Engineer: The target is Redoxin from an unclassified Candidatus Stahlbacteria, possibly just one domain of it: MLFKTIRGYMWRMVIPVFLLLACSNSKEKPKEKGEIKKKSTFIEVADFTLSTLDGDTMALSDFKGKVIILDFWATWCAPCRVEIPGFVELQREYGEMDLQILGVSLDGGRKEGIVEFCERYYVNYPILMDNGEVARKFGVTAIPTTYIIDRDGNFVKKYVGARGKEVFKSDIEELLR

The starting minibinder is: DDDDDVFYRLIYAYNYLSKRLDEATENGDDEEVEEIRELLEIIEELMADFNEYRARRRRRRRQ

Modelled complex:
Amino acid sequence: MLFKTIRGYMWRMVIPVFLLLACSNSKEKPKEKGEIKKKSTFIEVADFTLSTLDGDTMALSDFKGKVIILDFWATWCAPCRVEIPGFVELQREYGEMDLQILGVSLDGGRKEGIVEFCERYYVNYPILMDNGEVARKFGVTAIPTTYIIDRDGNFVKKYVGARGKEVFKSDIEELLR
Amino acid sequence: DDDDDVFYRLIYAYNYLSKRLDEATENGDDEEVEEIRELLEIIEELMADFNEYRARRRRRRRQ
């Protein structure tokens, strides 16, 4: 049928290139929320409330008092999957010392795939499902994107792209002091 | 940024089709379920390709 032709070649290569070329001459002002370029000021991270895989809800502010690693990811994102074992280890090692990792999944409402993934990878921290708005509010334009948030709820660092466990470990040990 | 808009539009389409998949499953429309699953696979590939493109562009800017 038509789906096979569209699925194969055109979608993978042509459409993304066309969108980029058509917009290359735009007047872009990246002034948005895309990246937070910060100095030494205290910037409180915006709050949000999202549903968990179990149907409960959690707000980011529920975890004030803890150092937070907030990870935007998806099951279809290979570099995101590479990071997750390191997060599992960090949560196990530092969870009793007020570290809380939270994963915000961009997999839409496809809970079964997320649950299967979390079981396979032994994910031991809450997974929240983005509602189409929180990733945009945080300026997430590629994944993985990881925010480090201190005990007072203030922004500390943003990482775009996968990082080794030791990068996060260094950050959280400094903030847990 | 127009590239940022592409990322968000792909996520929106993915979320929309995910909701439609739930509806089709509840209705027992097996043919529609299969069609939506194929579309979701296509969008997943597009999101992954676009995500990789953004990473390459970011590395170039560091130079």
């Amino acid at each position: 049928m038509l789906f096979k032709t569209i699925r194969g070649y055109m979608w993978r290569m042509v459409i993304p290139v066309f969108l980029l070329l058509a917009c290359s001459n735009s007047k872009e002002k990246p002034k948005e929320k895309g990246e937070i370029k910060k100095k030494s000021t205290f910037i409180e991270v915006a709050d949000f409330t999202l549903s968990t895989l179990d149907g409960d809800t959690m707000a980011l502010s529920d975890f004030k008092g803890k150092v937070i690693i907030l990870d935007f990811w998806a099951t279809w994102c290979a570099p995101c999957r590479v990071e997750i074992p390191g997060f599992v280890e960090l949560q196990r090692e530092y969870g009793e010392m007020d570290l809380q990792i939270l994963g915000v999944s961009l997999d839409g409402g496809r809970k079964e795939g997320i649950v299967e993934f979390c079981e396979r990878y032994y994910v031991n921290y809450p997974i929240l499902m983005d509602n189409g708005e929180v990733a945009r509010k945080f300026g997430v334009t590629a994944i993985p994107t990881t925010y480090i948030i201190d005990r007072d709820g203030n922004f500390v660092k943003k990482y775009v792209g996968a990082r080794g466990k030791e990068v996060f470990k260094s950050d959280i040990e400094e903030l847990l002091r | 940024d127009d590239d940022d808009d592409v990322f968000y539009r792909l996520i929106y389409a993915y979320n929309y089709l995910s909701k439609r998949l739930d509806e089709a499953t509840e209705n027992g429309d097996d043919e529609e379920v299969e069609e939506i699953r194929e579309l979701l696979e296509i969008i997943e590939e597009l999101m992954a390709d676009f995500n990789e493109y953004r990473a390459r562009r970011r590395r170039r800017r560091r130079q």

Analyst: All structures and binding effects here are computed estimates, which only experiments could confirm.

Engineer: In the first trial, is binding better after S18I and L46V, or not?

Analyst: Not better; it's predicted to be about unchanged. On the binder's first helix, Ile18 rests against the target's Arg110, as serine does. On its second helix, neither leucine nor valine at 46 keeps contact with the target. The pose shifts, but the starting design remains the parent, the design that mutations are built on and compared with.

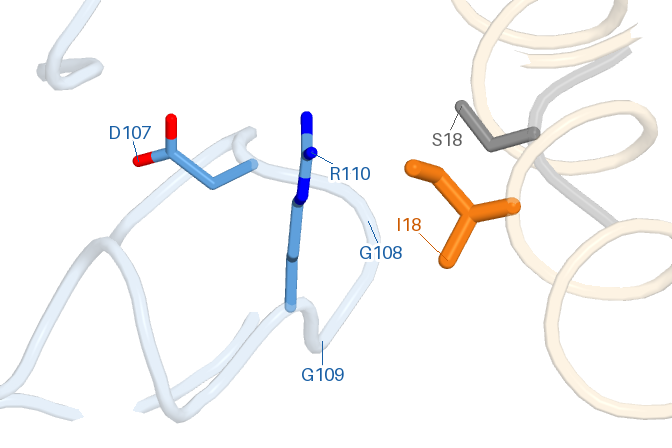
S18I near the target's Asp107 to Arg110, with the old side chain gray, the new one orange and target residues blue. Dashes in these pictures mark polar contacts in a single prediction; the discussion ignores those that don't recur across predictions.

Engineer: Should E41W be considered a gain-of-binding variant?

Analyst: No, it's predicted to lose binding. The binder's Glu41, on the second helix, has no lasting target contact, yet with tryptophan there the binder has no reliable placement. The contacts don't explain the loss, and the mutation is dropped.

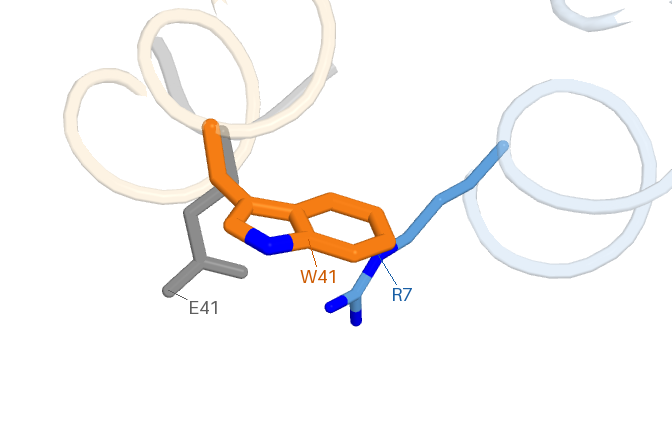
E41W overlaid on the parent's pose, with the target's Arg7.

Engineer: Would N51I with R58I strengthen how the binder grips the target?

Analyst: No, the predicted grip weakens. Both sit on the binder's second helix, where Asn51 lies against the target's Ile143 and hydrogen-bonds to its backbone, and Arg58 leans on the target's Val160. The variant has no dependable pose. An isoleucine side chain can't make that hydrogen bond, which may matter, but either mutation could be responsible. The parent stays.

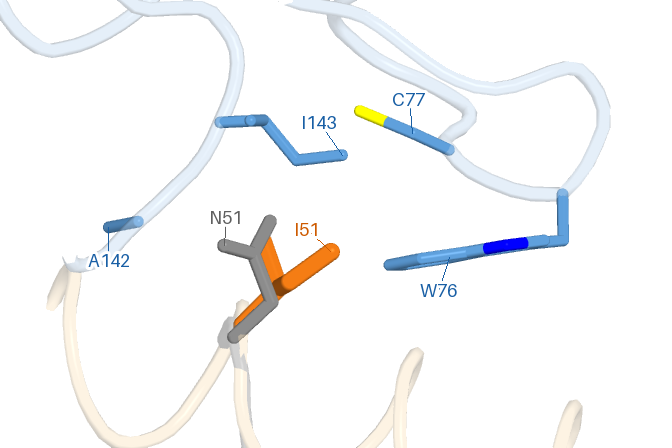
N51I overlaid on the parent's pose, with the target's Trp76, Cys77, Ala142 and Ile143.

Engineer: Does the binder bind the target better with L46A and A48F?

Analyst: No, worse in the prediction. In the parent, Leu46 makes no regular contact and Ala48 only grazes the target's Trp76. The variant's placement is uncertain. Phenylalanine might crowd that spot, or the smaller alanine might loosen the binder's own packing. Neither is kept.

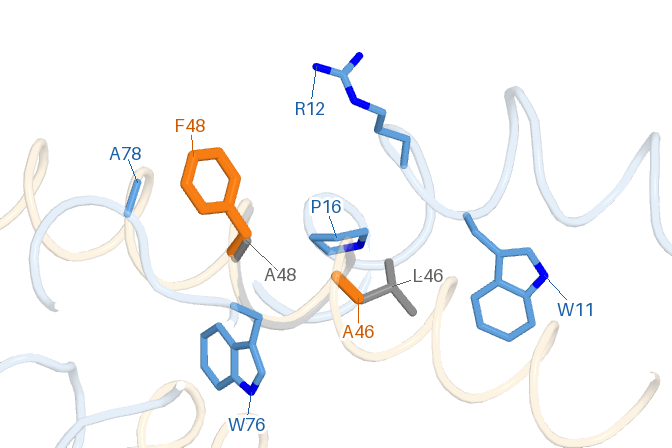
A48F and L46A overlaid on the parent's pose, with the target's Trp11, Arg12, Pro16, Trp76 and Ala78.

Engineer: Is binding better after E41Q, or not?

Analyst: Not. It's predicted to be worse, with no trustworthy pose. Glutamine keeps roughly the size of the binder's glutamate but removes its charge. Since tryptophan also loses here, the negative charge may be useful, though no contact shows how. Glu41 stays.

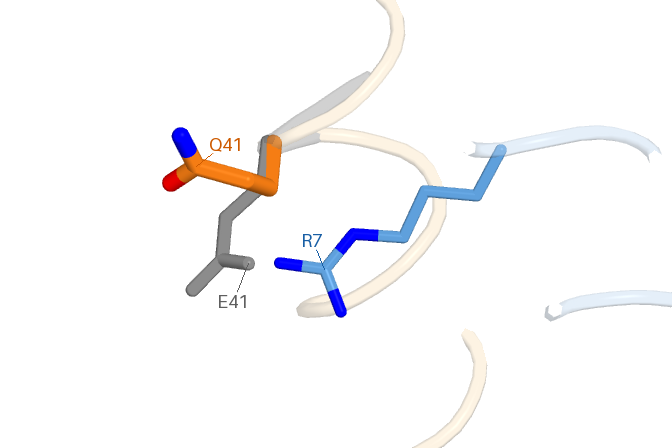
E41Q overlaid on the parent's pose, with the target's Arg7.

Engineer: Should E35S be considered a gain-of-binding variant?

Analyst: No, the prediction is a loss of binding. The binder's Glu35, early in the second helix, has no consistent target partner in this parent, and the serine variant can't be placed with confidence. Serine removes a charge and favors helices less, but the contacts offer no explanation. Glu35 is retained.

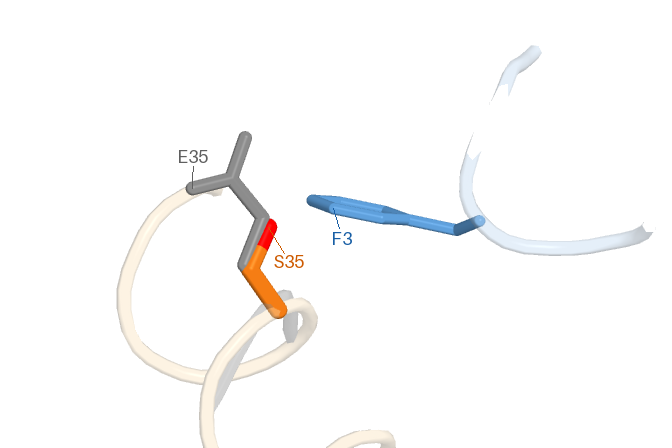
E35S overlaid on the parent's pose, with the target's Phe3.

Engineer: Would L40Q and I42Y strengthen the grip?

Analyst: No, predicted binding stays roughly where it was. The binder's Leu40 just brushes the target's Arg110, and glutamine gives that up. Neither isoleucine nor tyrosine at 42 holds a target contact. The binder takes a different pose with no advantage, so the parent stands.

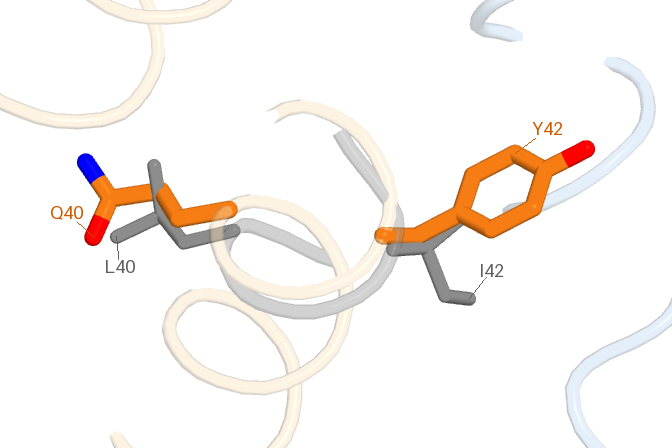
I42Y and L40Q, with the old binder overlaid on the new pose and no target residue close enough to draw.

Engineer: Does the binder bind better with D49Y?

Analyst: No, it's expected to bind worse. The binder's Asp49 has no stable target contact, and tyrosine leaves the pose in doubt. As at 35 and 41, replacing an acid on the second helix costs something the contacts don't account for. The mutation is set aside.

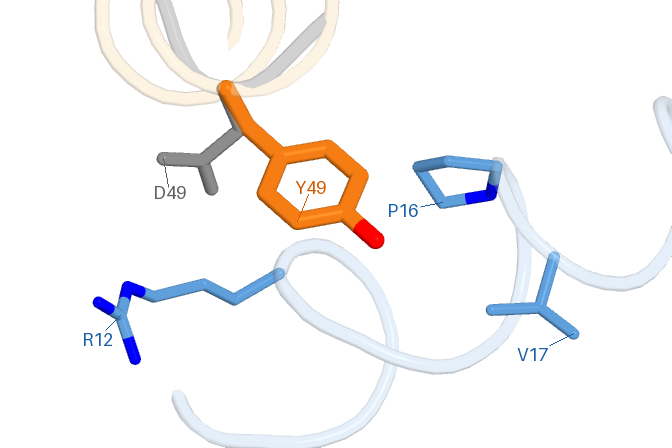
D49Y overlaid on the parent's pose, with the target's Arg12, Pro16 and Val17.

Engineer: Is binding better after N15R and D22S, or not?

Analyst: Better, yes, and by a large predicted margin. On the binder's first helix, Asn15 hydrogen-bonds to the backbone of the target's Gly108. In a shifted pose, Arg15 lies against Gly108 and Asn131 and hydrogen-bonds to the backbones of Asp130 and Asn131. Arginine's length and multiple hydrogen-bond donors plausibly suit these loops. The binder's Asp22 only skims the target's Gly109, and Ser22 has no lasting contact. The new contacts point to Arg15, but the credit belongs to the pair, and this variant becomes the parent.

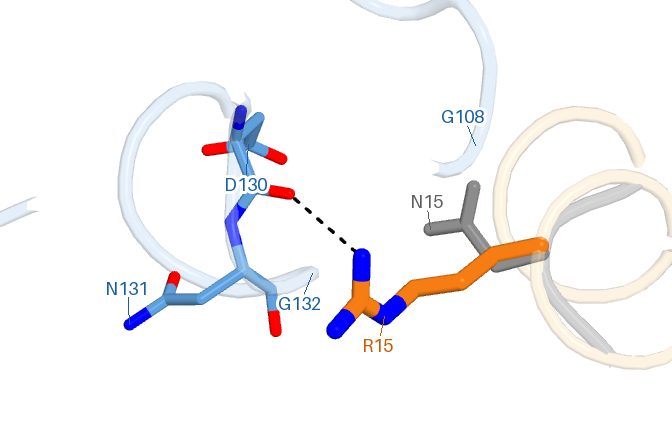
N15R, with the old binder overlaid on the new pose, beside the target's Gly108, Asp130, Asn131 and Gly132.

Engineer: Should R58Y be considered a gain-of-binding variant?

Analyst: No, it's neutral in the prediction. The binder's Arg58 now hydrogen-bonds to the target's Thr141 as well as touching Val160. Tyrosine keeps only the Val160 contact, while the binder's Ile42 picks up the target's Met10. That hydrogen bond seems dispensable, or else compensated. The parent keeps arginine.

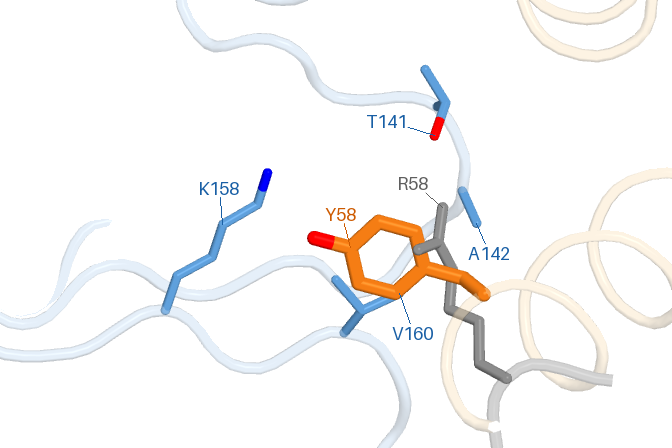
R58Y with the target's Thr141, Ala142, Lys158 and Val160.

Engineer: Would E44W strengthen the binder's hold?

Analyst: No, it greatly weakens the predicted hold. On the binder's second helix, Glu44 sits against the target's Trp76 and forms a salt bridge with Arg110. Tryptophan touches Thr75 and Trp76 but can't pair with that charge. The pose shifts: the binder's Asn51 gains Trp76, while its Tyr14 loses the target's Gly108 and Arg110. The salt bridge probably helps anchor the binder, and aromatic bulk appears a poor substitute. Glu44 stays.

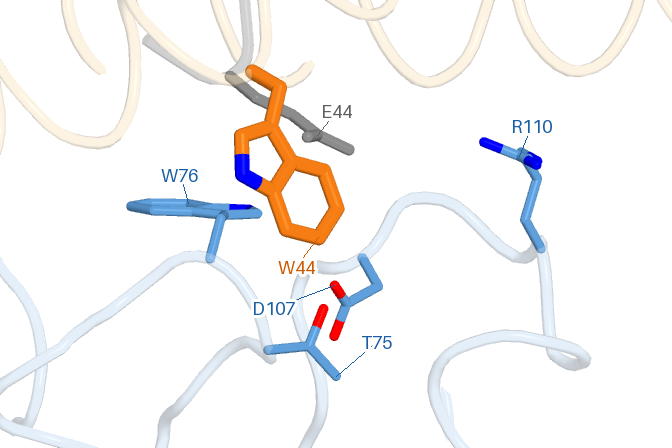
E44W with the target's Thr75, Trp76, Asp107 and Arg110.

Engineer: Does the binder bind better with Y8E and A48M?

Analyst: No, far worse as modelled, with no reliable pose. Tyr8, on the binder's first helix, nestles against the target's Arg136, Val140 and Thr141 and hydrogen-bonds to the Val140 backbone. Losing that ring is a likely cause. But Ala48, at the edge of the target's Trp76, also grows, as it does in the weaker variant with A48F, so it may share the blame. Both mutations are dropped.

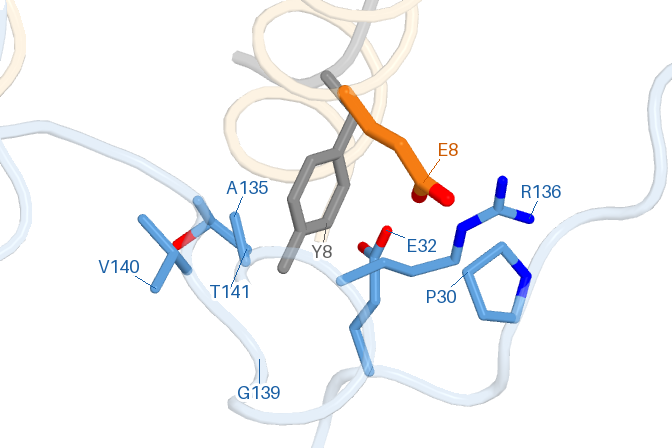
Y8E with the target's Ala135, Arg136, Gly139, Val140 and Thr141.

Engineer: Is binding better after R15Q and N51W, or not?

Analyst: Not. It's predicted to be much worse, and the binder's placement becomes uncertain. Glutamine is shorter than Arg15 and may not reach the backbones of the target's Asp130 and Asn131. Tryptophan replaces the small Asn51, which hydrogen-bonds to the target's Ile143 backbone. Two polar anchors change at once, so their costs can't be separated. The parent is unchanged.

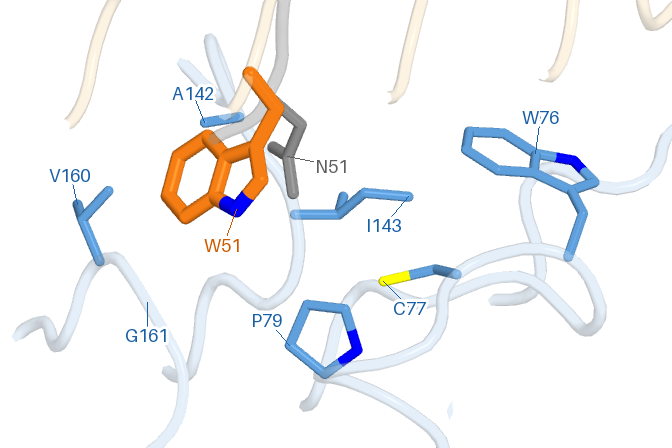
N51W with the target's Trp76, Cys77, Pro79, Ala142 and Ile143.

Engineer: Should A55L be considered a gain-of-binding variant?

Analyst: Yes, it's predicted to gain binding. Ala55, on the binder's second helix, makes no steady contact, whereas leucine reaches the target's Ala142 and Val160. The binder's Asn51 also gains contact with the target's Trp76. This is a lone mutation, so the gain is its own, probably from covering a hydrophobic patch that alanine is too short to reach. It joins the parent.

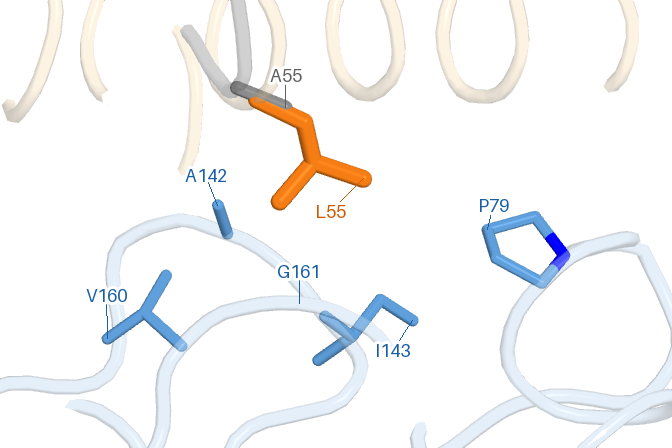
A55L with the target's Pro79, Ala142, Ile143, Val160 and Gly161.

Engineer: Would Y14N and R54M strengthen the grip?

Analyst: Yes, they strengthen predicted binding. The binder's Asn14 keeps tyrosine's hydrogen bond to the target's Arg110 but gives up its packing against Asp107 and Arg110. At 54, methionine lies against the target's Thr141, replacing arginine's hydrogen bonds to that residue. The binder's Ser18 gains a contact with Gly108 and a hydrogen bond to Arg110, and its Arg15 reaches Gly132, though its Phe7 loses the target's Leu106. A smaller residue at 14 may let the first helix settle against the loop, but neither mutation is isolated. Both carry forward.

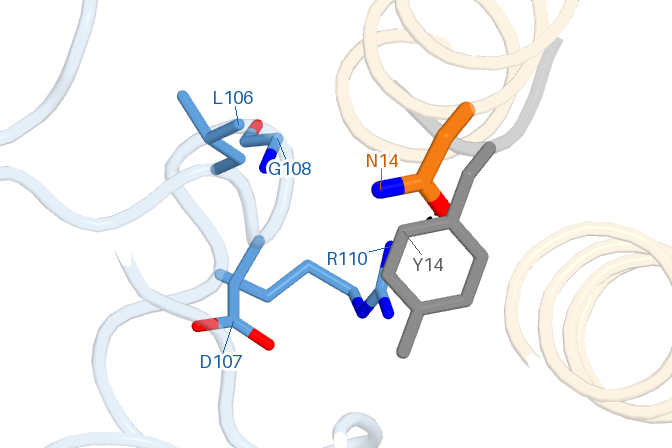
Y14N with the target's Leu106, Asp107, Gly108 and Arg110.

Engineer: Does the binder bind better with R15E and L46W?

Analyst: No, the modelled binding is worse. In a shifted pose, the binder's Glu15 still touches the target's Gly108 and hydrogen-bonds to the Gly132 backbone, but it loses Asn131 and puts a negative charge near Asp130. Trp46 reaches the target's Met10, which leucine doesn't. Repulsion from Asp130 is a plausible cause, though tryptophan could contribute. Neither is adopted.

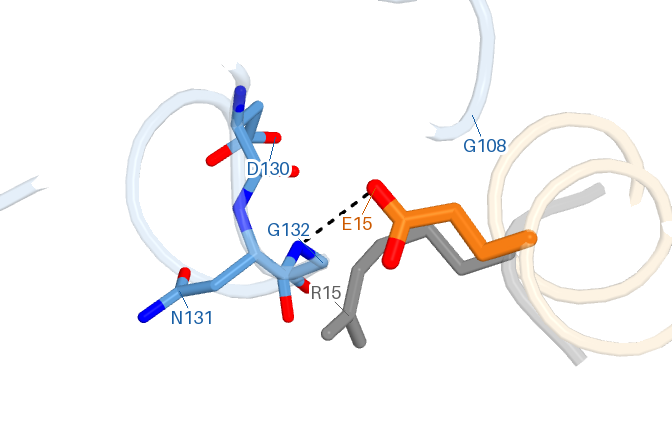
R15E with the target's Gly108, Asp130, Asn131 and Gly132.

Engineer: Is binding better after I11M and R62E, or not?

Analyst: Not better; the prediction is essentially unchanged. The binder's Met11 meets the target's Leu106 just as isoleucine does, suggesting either hydrophobic side chain serves. Near the binder's C-terminus, Glu62 removes a like-charge approach to the target's Arg163 but forms no lasting contact. The parent stays.

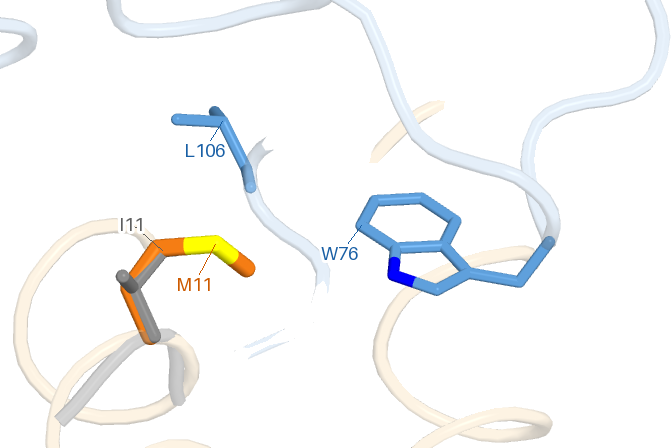
I11M with the target's Trp76 and Leu106.

Engineer: Should L39N be considered a gain-of-binding variant?

Analyst: No, predicted binding is neutral. Leu39, on the binder's second helix, touches the target's Met13, and asparagine lets that contact go, so it appears to contribute little. The mutation isn't carried forward.

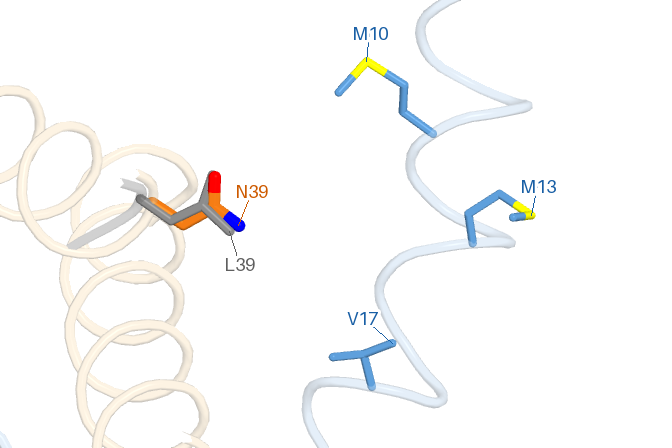
L39N with the target's Met10, Met13 and Val17.

Engineer: Which design is best overall?

Analyst: The one carrying Y14N, N15R, D22S, R54M and A55L. It's predicted to bind far better than the start, with a confidently modelled interface. Its sequence is: DDDDDVFYRLIYANRYLSKRLSEATENGDDEEVEEIRELLEIIEELMADFNEYMLRRRRRRRQ

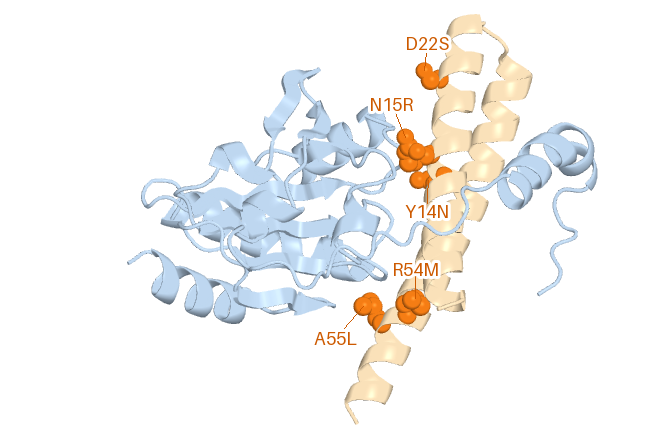
The whole final complex, with the target pale blue, the binder pale orange and side chains that differ from the start as orange spheres.

Engineer: What does this target want from a binder?

Analyst: On the binder's first helix, the predictions favor aromatic Phe7 and Tyr8 against the target's stretch from Val140 to Ala142, and a hydrophobic residue at 11 against Leu106. They favor a long, positive hydrogen-bond donor at 15 for the loop around the target's Asn131, with small polar residues at 14 and 18 bonding to its Arg110.

On the second helix, they favor an acid at 44 to pair with the target's Arg110, Met47 against Trp76, and asparagine at 51 for the Ile143 backbone. Hydrophobic side chains at 54 and 55 cover the target's Thr141, Ala142 and Val160, while 58 accepts arginine or tyrosine. Of these choices, Glu44 and Leu55 have the clearest support, from single mutations; most others rest on paired mutations or contacts alone.

The predictions argue against tryptophan at 44 and, less conclusively, against an acid at 8 or 15, bulk at 48, or a hydrophobic residue at 51. They also favor keeping the binder's acids at 35, 41 and 49. Replacing each weakens predicted binding despite no steady contact in the starting design, and in the final one Glu35 forms a salt bridge with the target's Arg12.